The target was a tetratrico peptide repeat group 5 domain-containing protein from Actinomycetes.

Target sequence: MDYEAEAAAEYRRALELGLDDARHAQLAVQYGSTLRNLGQLDEAIAVLSAAPAHESTGTAPRIVLALALHSAGRKDEALRVAIESQIEFLPQYHQSMREYAAALTDTAPCDDPTHN

Starting minibinder sequence: MSRLERRLARLRSIARERTRDDPAKRRSIDIIFDLAESAEDPRAAVLELAIMLNGLGGGPPVESDPEERRRLRRELREYRRELREEARRA

Here is the predicted structure of the unmutated complex.
Amino acid sequence: MDYEAEAAAEYRRALELGLDDARHAQLAVQYGSTLRNLGQLDEAIAVLSAAPAHESTGTAPRIVLALALHSAGRKDEALRVAIESQIEFLPQYHQSMREYAAALTDTAPCDDPTHN
Amino acid sequence: MSRLERRLARLRSIARERTRDDPAKRRSIDIIFDLAESAEDPRAAVLELAIMLNGLGGGPPVESDPEERRRLRRELREYRRELREEARRA
């Protein structure tokens, strides 16, 4: 019995109903995790990327997104997403951390000192 | 164990201590350090994790010298450029 595939179909139908942000975020974590377990990595990334932020899920949608990106071989992007999830609510480091996290995936050199 | 691997292990140990009373945060920290162990740019990963730990608080800064931060950021940008040039030639 392929419980994961049946669960994924149920999650997809629930998501299509149009949910409030709390339910949408919770469902995206479950559905995205199930899709990742099934190896449907592009779909997992899409679902988790579209998840709204909500306090009921905390950083879980972003952490599961990072795991899906890593499984898809996008390792530096996965690390950047995971680190950014931890610094989003720390304004004293917000800009500096975003600059450093972006540098992990940026291909062009940037000499702009938007920091001290 | 390389110096970068030792530094990464030390940062993980500090992060786990600072989150010992928050199981969800501790789980996220372990995931982040697992991702960092497979990073293509381990010097950038160590720098970013040190900055993350300083932002999370719960202990003394693991890197507090602003001039050293500026130097490491410049080295990171140069290292990333060199790594990309080697990858294009491979």

All structures and binding effects described here were predicted by computation rather than measured.

## Step 1: I51H and R84Q

In the binder, I51 on helix 3 lay against target M97 and Y100, while R84 on helix 4 grazed target T107. Following I51H and R84Q, predicted binding was reduced, and the starting design was kept. H51 retained Y100 but lost M97, and Q84 only brushed target D106. A polar ring may suit methionine less well than isoleucine does, although R84Q could have contributed.

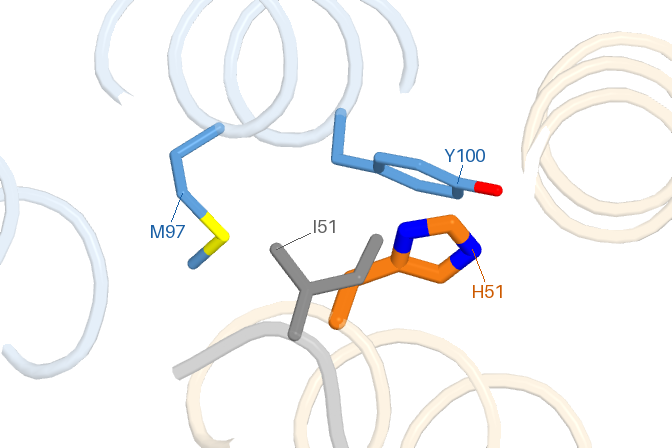
I51H beside target M97 and Y100, with the old side chain gray, the new one orange and target residues blue. Each close-up shows one of several predicted models, with close polar atoms joined by dashes; a bond that most other predictions lack is treated as absent in the text.

## Step 2: E48N and I51L

Binder E48, also on helix 3, rested against target L104, and I51 against M97 and Y100. E48N and I51L yielded a looser predicted binder and were set aside. The binder repositioned, with N48 contacting target I83, Y100 and L104 and hydrogen bonding to the backbone of Y100 and A101. L51 kept the isoleucine's partners. These contacts did not explain the decline.

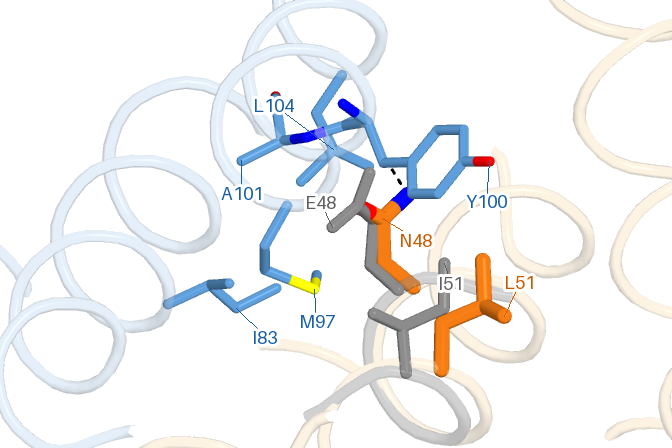
E48N and I51L with target I83, M97, Y100, A101 and L104.

## Step 3: I32Q

I32, on binder helix 2, sat against target A82 and Q86. Under I32Q, predicted affinity fell sharply, and isoleucine stayed. No reliable binding arrangement emerged. The site probably depended on a branched, nonpolar side chain that glutamine could not imitate.

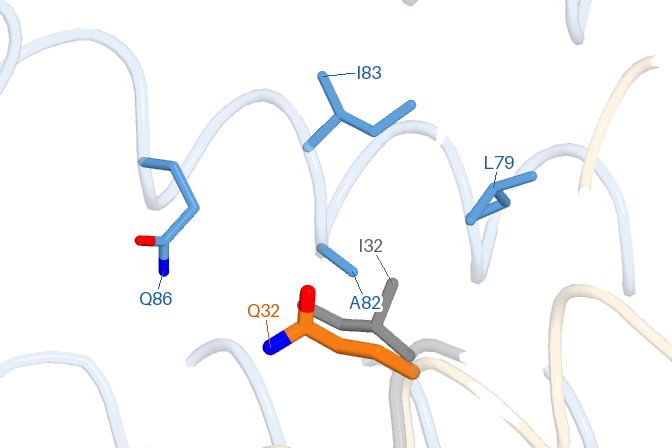
I32Q with target L79, A82, I83 and Q86.

## Step 4: K25R and E86R

K25, on binder helix 2, grazed target Q86, whereas binder E86, on helix 4, had no consistent partner. Following K25R and E86R, predicted binding was enhanced, and both were carried forward. R25 hydrogen bonded to target Q86, while R86 made no steady contact. Arginine's longer reach and multiple hydrogen bond donors offered a plausible reason, but the charge reversal at binder position 86 may also have mattered.

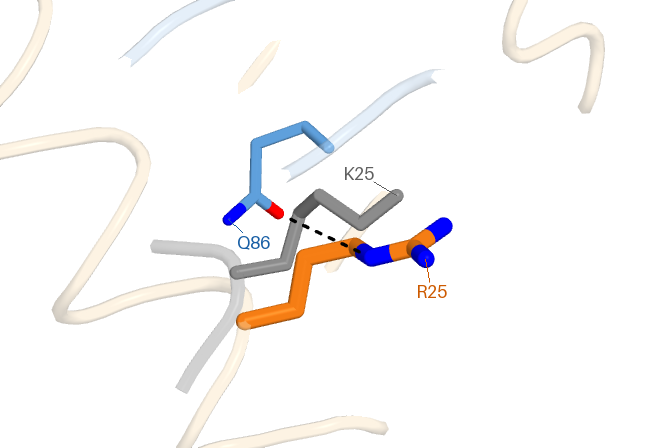
K25R with target Q86.

## Step 5: E48N, I51L and N54R

On binder helix 3, E48 now lay against target I83 and Y100, I51 skimmed Y93 and S96, and N54 had no regular partner. E48N, I51L and N54R yielded a tighter predicted binder, which became the best design so far.

The binder settled into a different position. N48 made the contacts seen in step 2, including the backbone hydrogen bonds for which its amide is well suited. L51 nestled among target Y93, S96, M97 and Y100, and R54 lay against Y93 and hydrogen bonded to it. Elsewhere, contacts were traded, with binder M52 leaving target I83 for M97. The contrast with step 2 suggested a role for R54, but K25R and E86R were now present too, so it could not take sole credit.

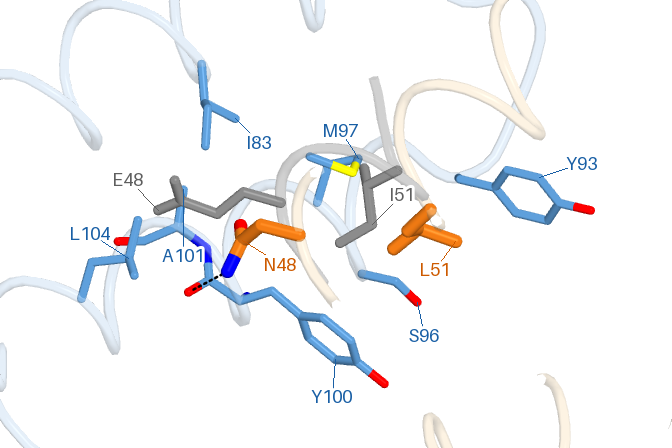
E48N and I51L with target I83, Y93, S96, M97, Y100, A101 and L104.

## Step 6: R84Y

Binder R84 had no persistent target contact at this stage. Under R84Y, predicted affinity held roughly steady, and arginine was retained. Y84 found no lasting partner either, so the aromatic ring apparently had little to add.

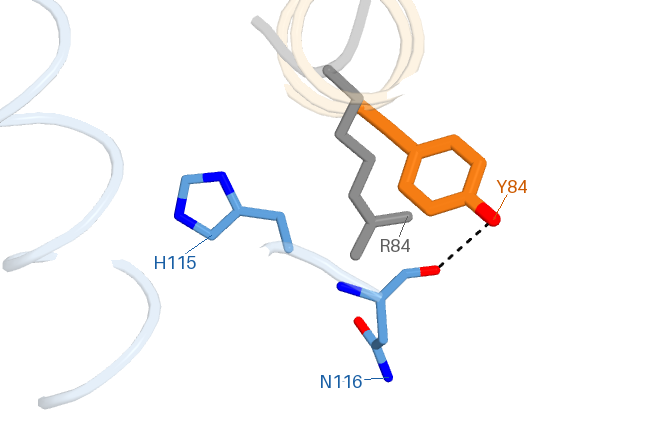
R84Y with target H115 and N116.

## Step 7: R86F and A87S

Near the end of binder helix 4, R86 brushed target A103 and D106, and A87 made no stable contact. Following R86F and A87S, predicted binding was reduced, and neither was kept. Neither new residue engaged the target steadily. Binder R25 lost its hydrogen bond to target Q86, and binder L83 left A103. Removing a positive charge near an acidic target residue, or weakening the helix with serine, might have been responsible.

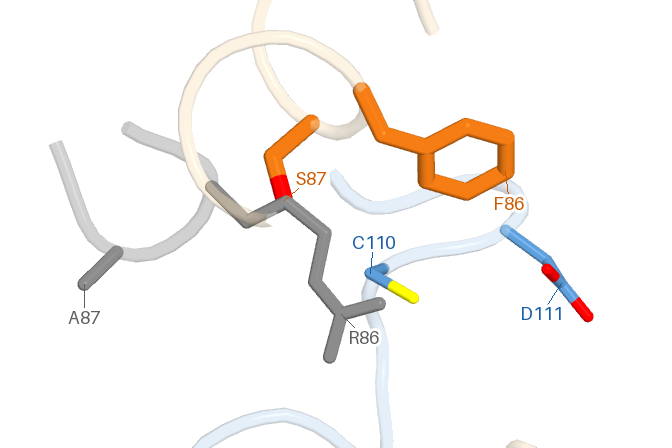
R86F and A87S with target C110 and D111, the old binder superimposed on the new pose.

## Step 8: E40D and L51W

E40, in a binder loop, touched target D76 and formed a backbone hydrogen bond with it, while L51 lay among Y93, S96, M97 and Y100. E40D and L51W yielded a far looser predicted binder and were discarded. D40 kept the hydrogen bond but placed its negative charge close to that of D76. W51 lost S96, and the hydrogen bonds from binder R54 to target Y93 and from binder L76 to Y100 disappeared. Charge repulsion, an awkward fit of the indole ring, or both could have caused the drop.

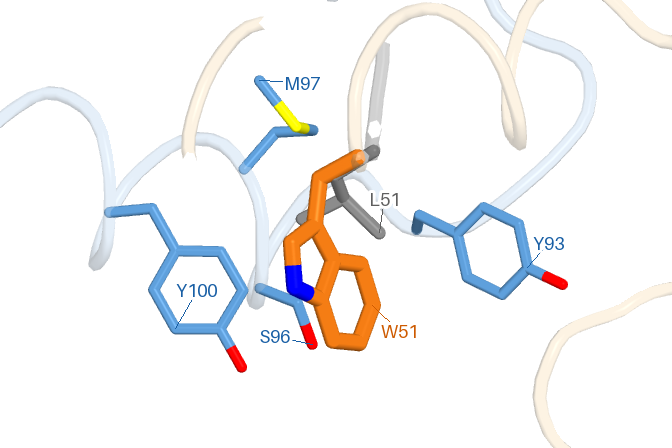
L51W with target Y93, S96, M97 and Y100.

## Step 9: L35A and A45G

L35, on binder helix 2, fitted against target H70, A78 and L79, and A45, on helix 3, grazed L79 and L104. Under L35A and A45G, predicted affinity fell steeply, and both were rejected. The complex could no longer be modelled with confidence. Alanine probably left a hydrophobic site underfilled, and glycine may have destabilized helix 3.

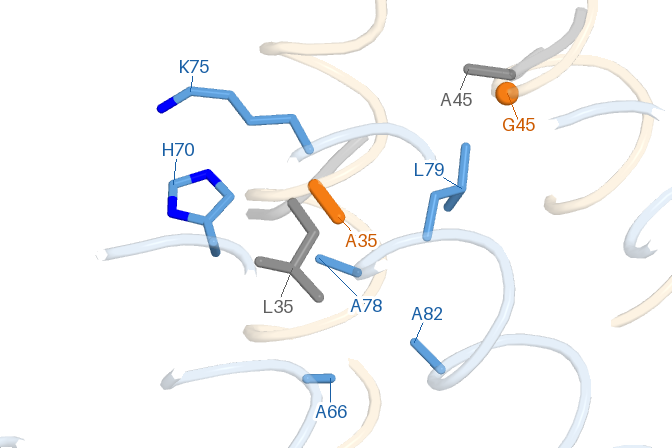
L35A and A45G with target A66, H70, K75, A78, L79 and A82.

## Step 10: A39N

A39, in the loop after binder helix 2, lightly touched target D76 and L79. Following A39N, predicted binding was greatly reduced, so alanine remained. N39 hydrogen bonded to D76, but the binder moved, and its residues G59, P61 and V62 met target Q92 and Y93. Binder I32 lost target Q86, N48 lost L104, and E40 lost its backbone bond to D76. Accommodating the larger side chain seemed to cost more than the new contacts repaid.

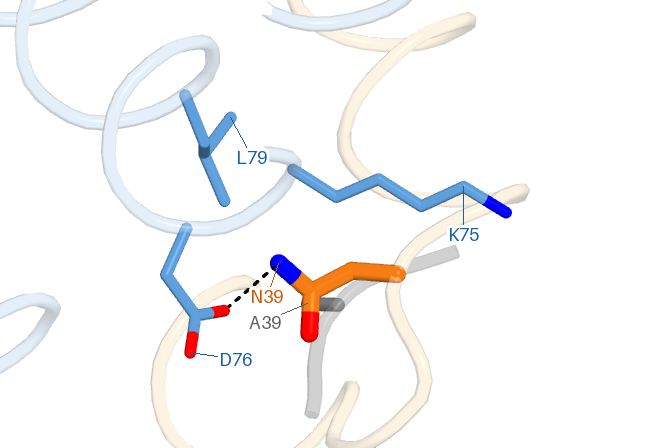
A39N with target K75, D76 and L79.

## Step 11: Y79K

Y79, on binder helix 4, leaned against target Y100. Y79K yielded a looser predicted binder and was not adopted. K79 merely grazed target A103, and the binder shifted. Although binder L47 reached Y100, R80 lost that contact, and the hydrogen bonds of R54 to Y93 and L76 to Y100 broke. A flexible, charged chain was probably a poor replacement for a broad ring beside the target tyrosine.

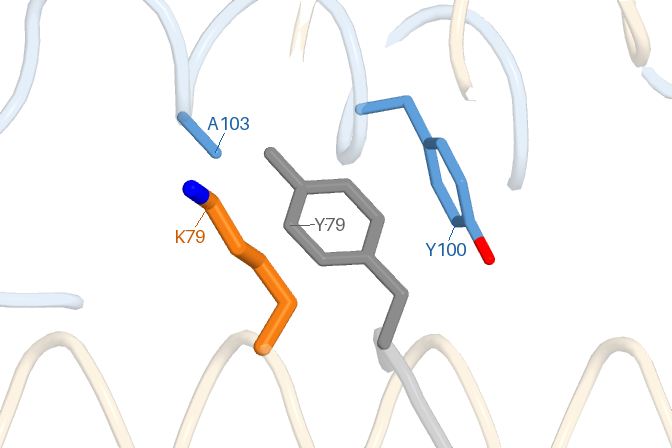
Y79K with target Y100 and A103.

## Step 12: L51Y

Binder L51 contacted target Y93, S96, M97 and Y100. Under L51Y, predicted affinity was about the same, and leucine stayed. Y51 preserved these contacts and hydrogen bonded to S96, but binder R54 disengaged from Y93, so gain and loss may have cancelled. Since this site accepted an aromatic ring, bulk alone was an incomplete explanation for step 8.

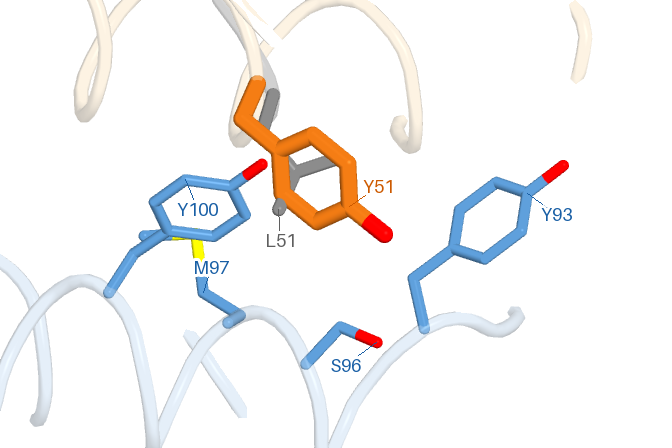
L51Y with target Y93, S96, M97 and Y100.

## Step 13: I32P

Binder I32 still rested against target A82 and Q86. Following I32P, predicted binding was much reduced, and the substitution was dropped. P32 reached only A82. Binder S28 and I29 picked up Q86, but R25 lost its hydrogen bond there, and N48 lost I83 and its bond to the Y100 backbone. Proline probably distorted helix 2 and, like glutamine, failed to supply isoleucine's nonpolar shape.

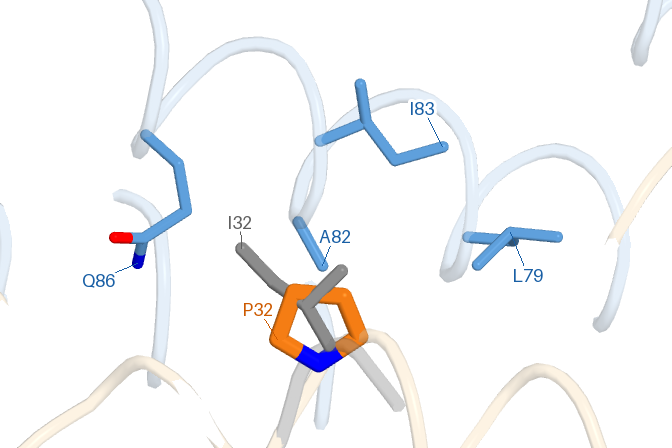
I32P with target L79, A82, I83 and Q86.

## Step 14: L76I

L76, on binder helix 4, lay against target Y100 and hydrogen bonded to it through the backbone. L76I yielded a looser predicted binder, so leucine was kept. I76 still touched Y100, but the hydrogen bond vanished, and binder L51 lost target Y93. Branching nearer the backbone may have disturbed the fit around the tyrosine.

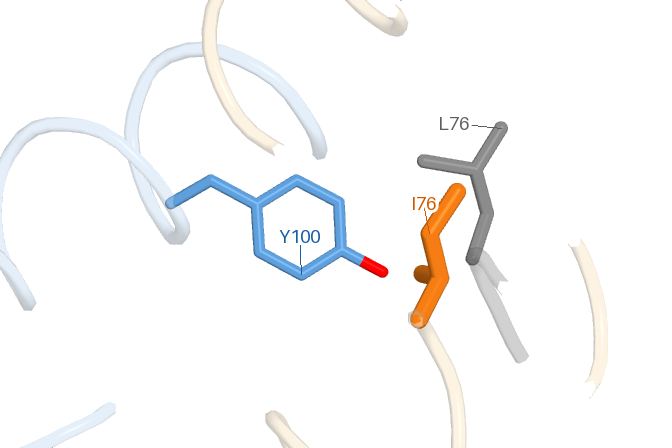
L76I with target Y100.

## Step 15: L35M and A45M

Binder L35 lay against target H70, A78 and L79, with A45 at the fringe of L79 and L104. Under L35M and A45M, predicted affinity dropped markedly, and neither was retained. No dependable model of the complex resulted. Taken with step 9, this suggested a snug region that tolerated neither shorter nor longer side chains, although the two positions were never varied separately.

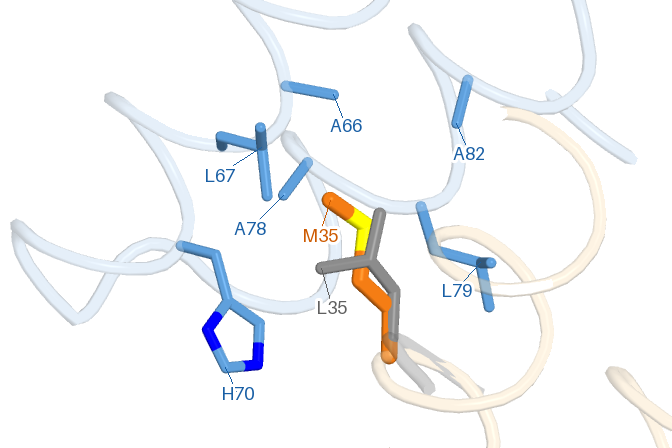
L35M with target A66, L67, H70, A78, L79 and A82.

## Step 16: L56M

L56, on binder helix 3, touched L90 in a target loop. Following L56M, predicted binding was enhanced, giving a new best design so far. M56 kept the same partner, while binder R25 lost a contact with target F89. The contacts did not account for the gain, though flexible methionine may have conformed better to the loop.

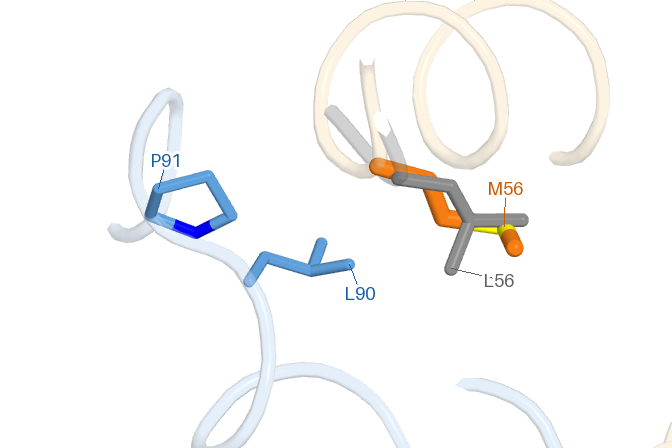
L56M with target L90 and P91.

## Step 17: S28N, D30E and L51I

On binder helix 2, S28 touched target I63 and D30 had no steady partner, while L51 spanned Y93, S96, M97 and Y100. S28N, D30E and L51I yielded a looser predicted binder and were not carried forward. N28 added a hydrogen bond to target T59, and E30 remained unengaged, but I51 reached only M97 and Y100. Binder R80 gained a hydrogen bond to Y100, while L76 left that residue and R25 lost its bond to Q86. These losses probably outweighed the gains, but no single substitution could be blamed.

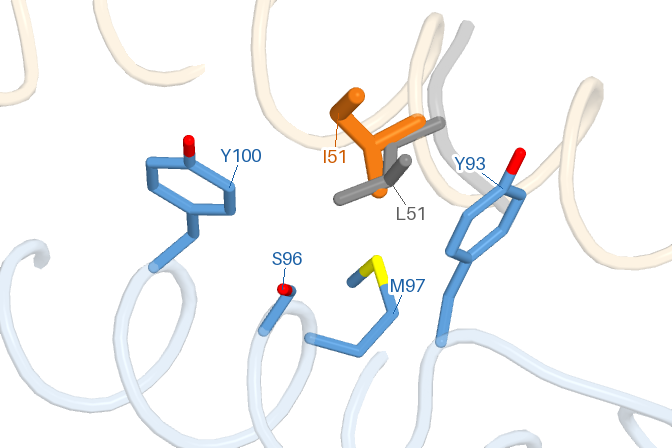
L51I with target Y93, S96, M97 and Y100.

## What the predictions favored

The best design came from step 16 and carried K25R, E48N, I51L, N54R, L56M and E86R. It was predicted to bind far better than the starting design, with a confidently modelled interface.

Final sequence: MSRLERRLARLRSIARERTRDDPARRRSIDIIFDLAESAEDPRAAVLNLALMLRGMGGGPPVESDPEERRRLRRELREYRRELRERARRA

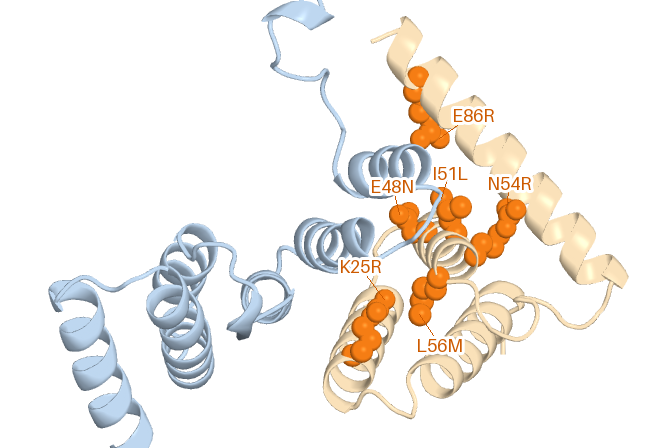
The final complex, with the target pale blue, the binder pale orange and side chains that differ from the start as orange spheres.

The predictions favored a closely fitted nonpolar face on binder helix 2, with isoleucine at 32 against target A82 and Q86 and leucine at 35 against H70, A78 and L79. Small alanines at binder positions 39 and 45 were best left alone. Around target Y100, the models preferred leucine or tyrosine at binder position 51, leucine at 76 and tyrosine at 79, while methionine at 56 suited target L90.

Polar binder residues complemented this core. R25 hydrogen bonded to target Q86, N48 to the backbone of Y100 and A101, and R54 to Y93, although each had arrived alongside other substitutions. In the final model, binder R80 and R84 also formed salt bridges with target E99.

The predictions argued against glutamine or proline at binder position 32, resizing 35 and 45 together, isoleucine at 76, lysine at 79, and aspartate at 40 combined with tryptophan at 51. They also disfavored gaining a hydrogen bond at the expense of the surrounding fit, as with asparagine at 39.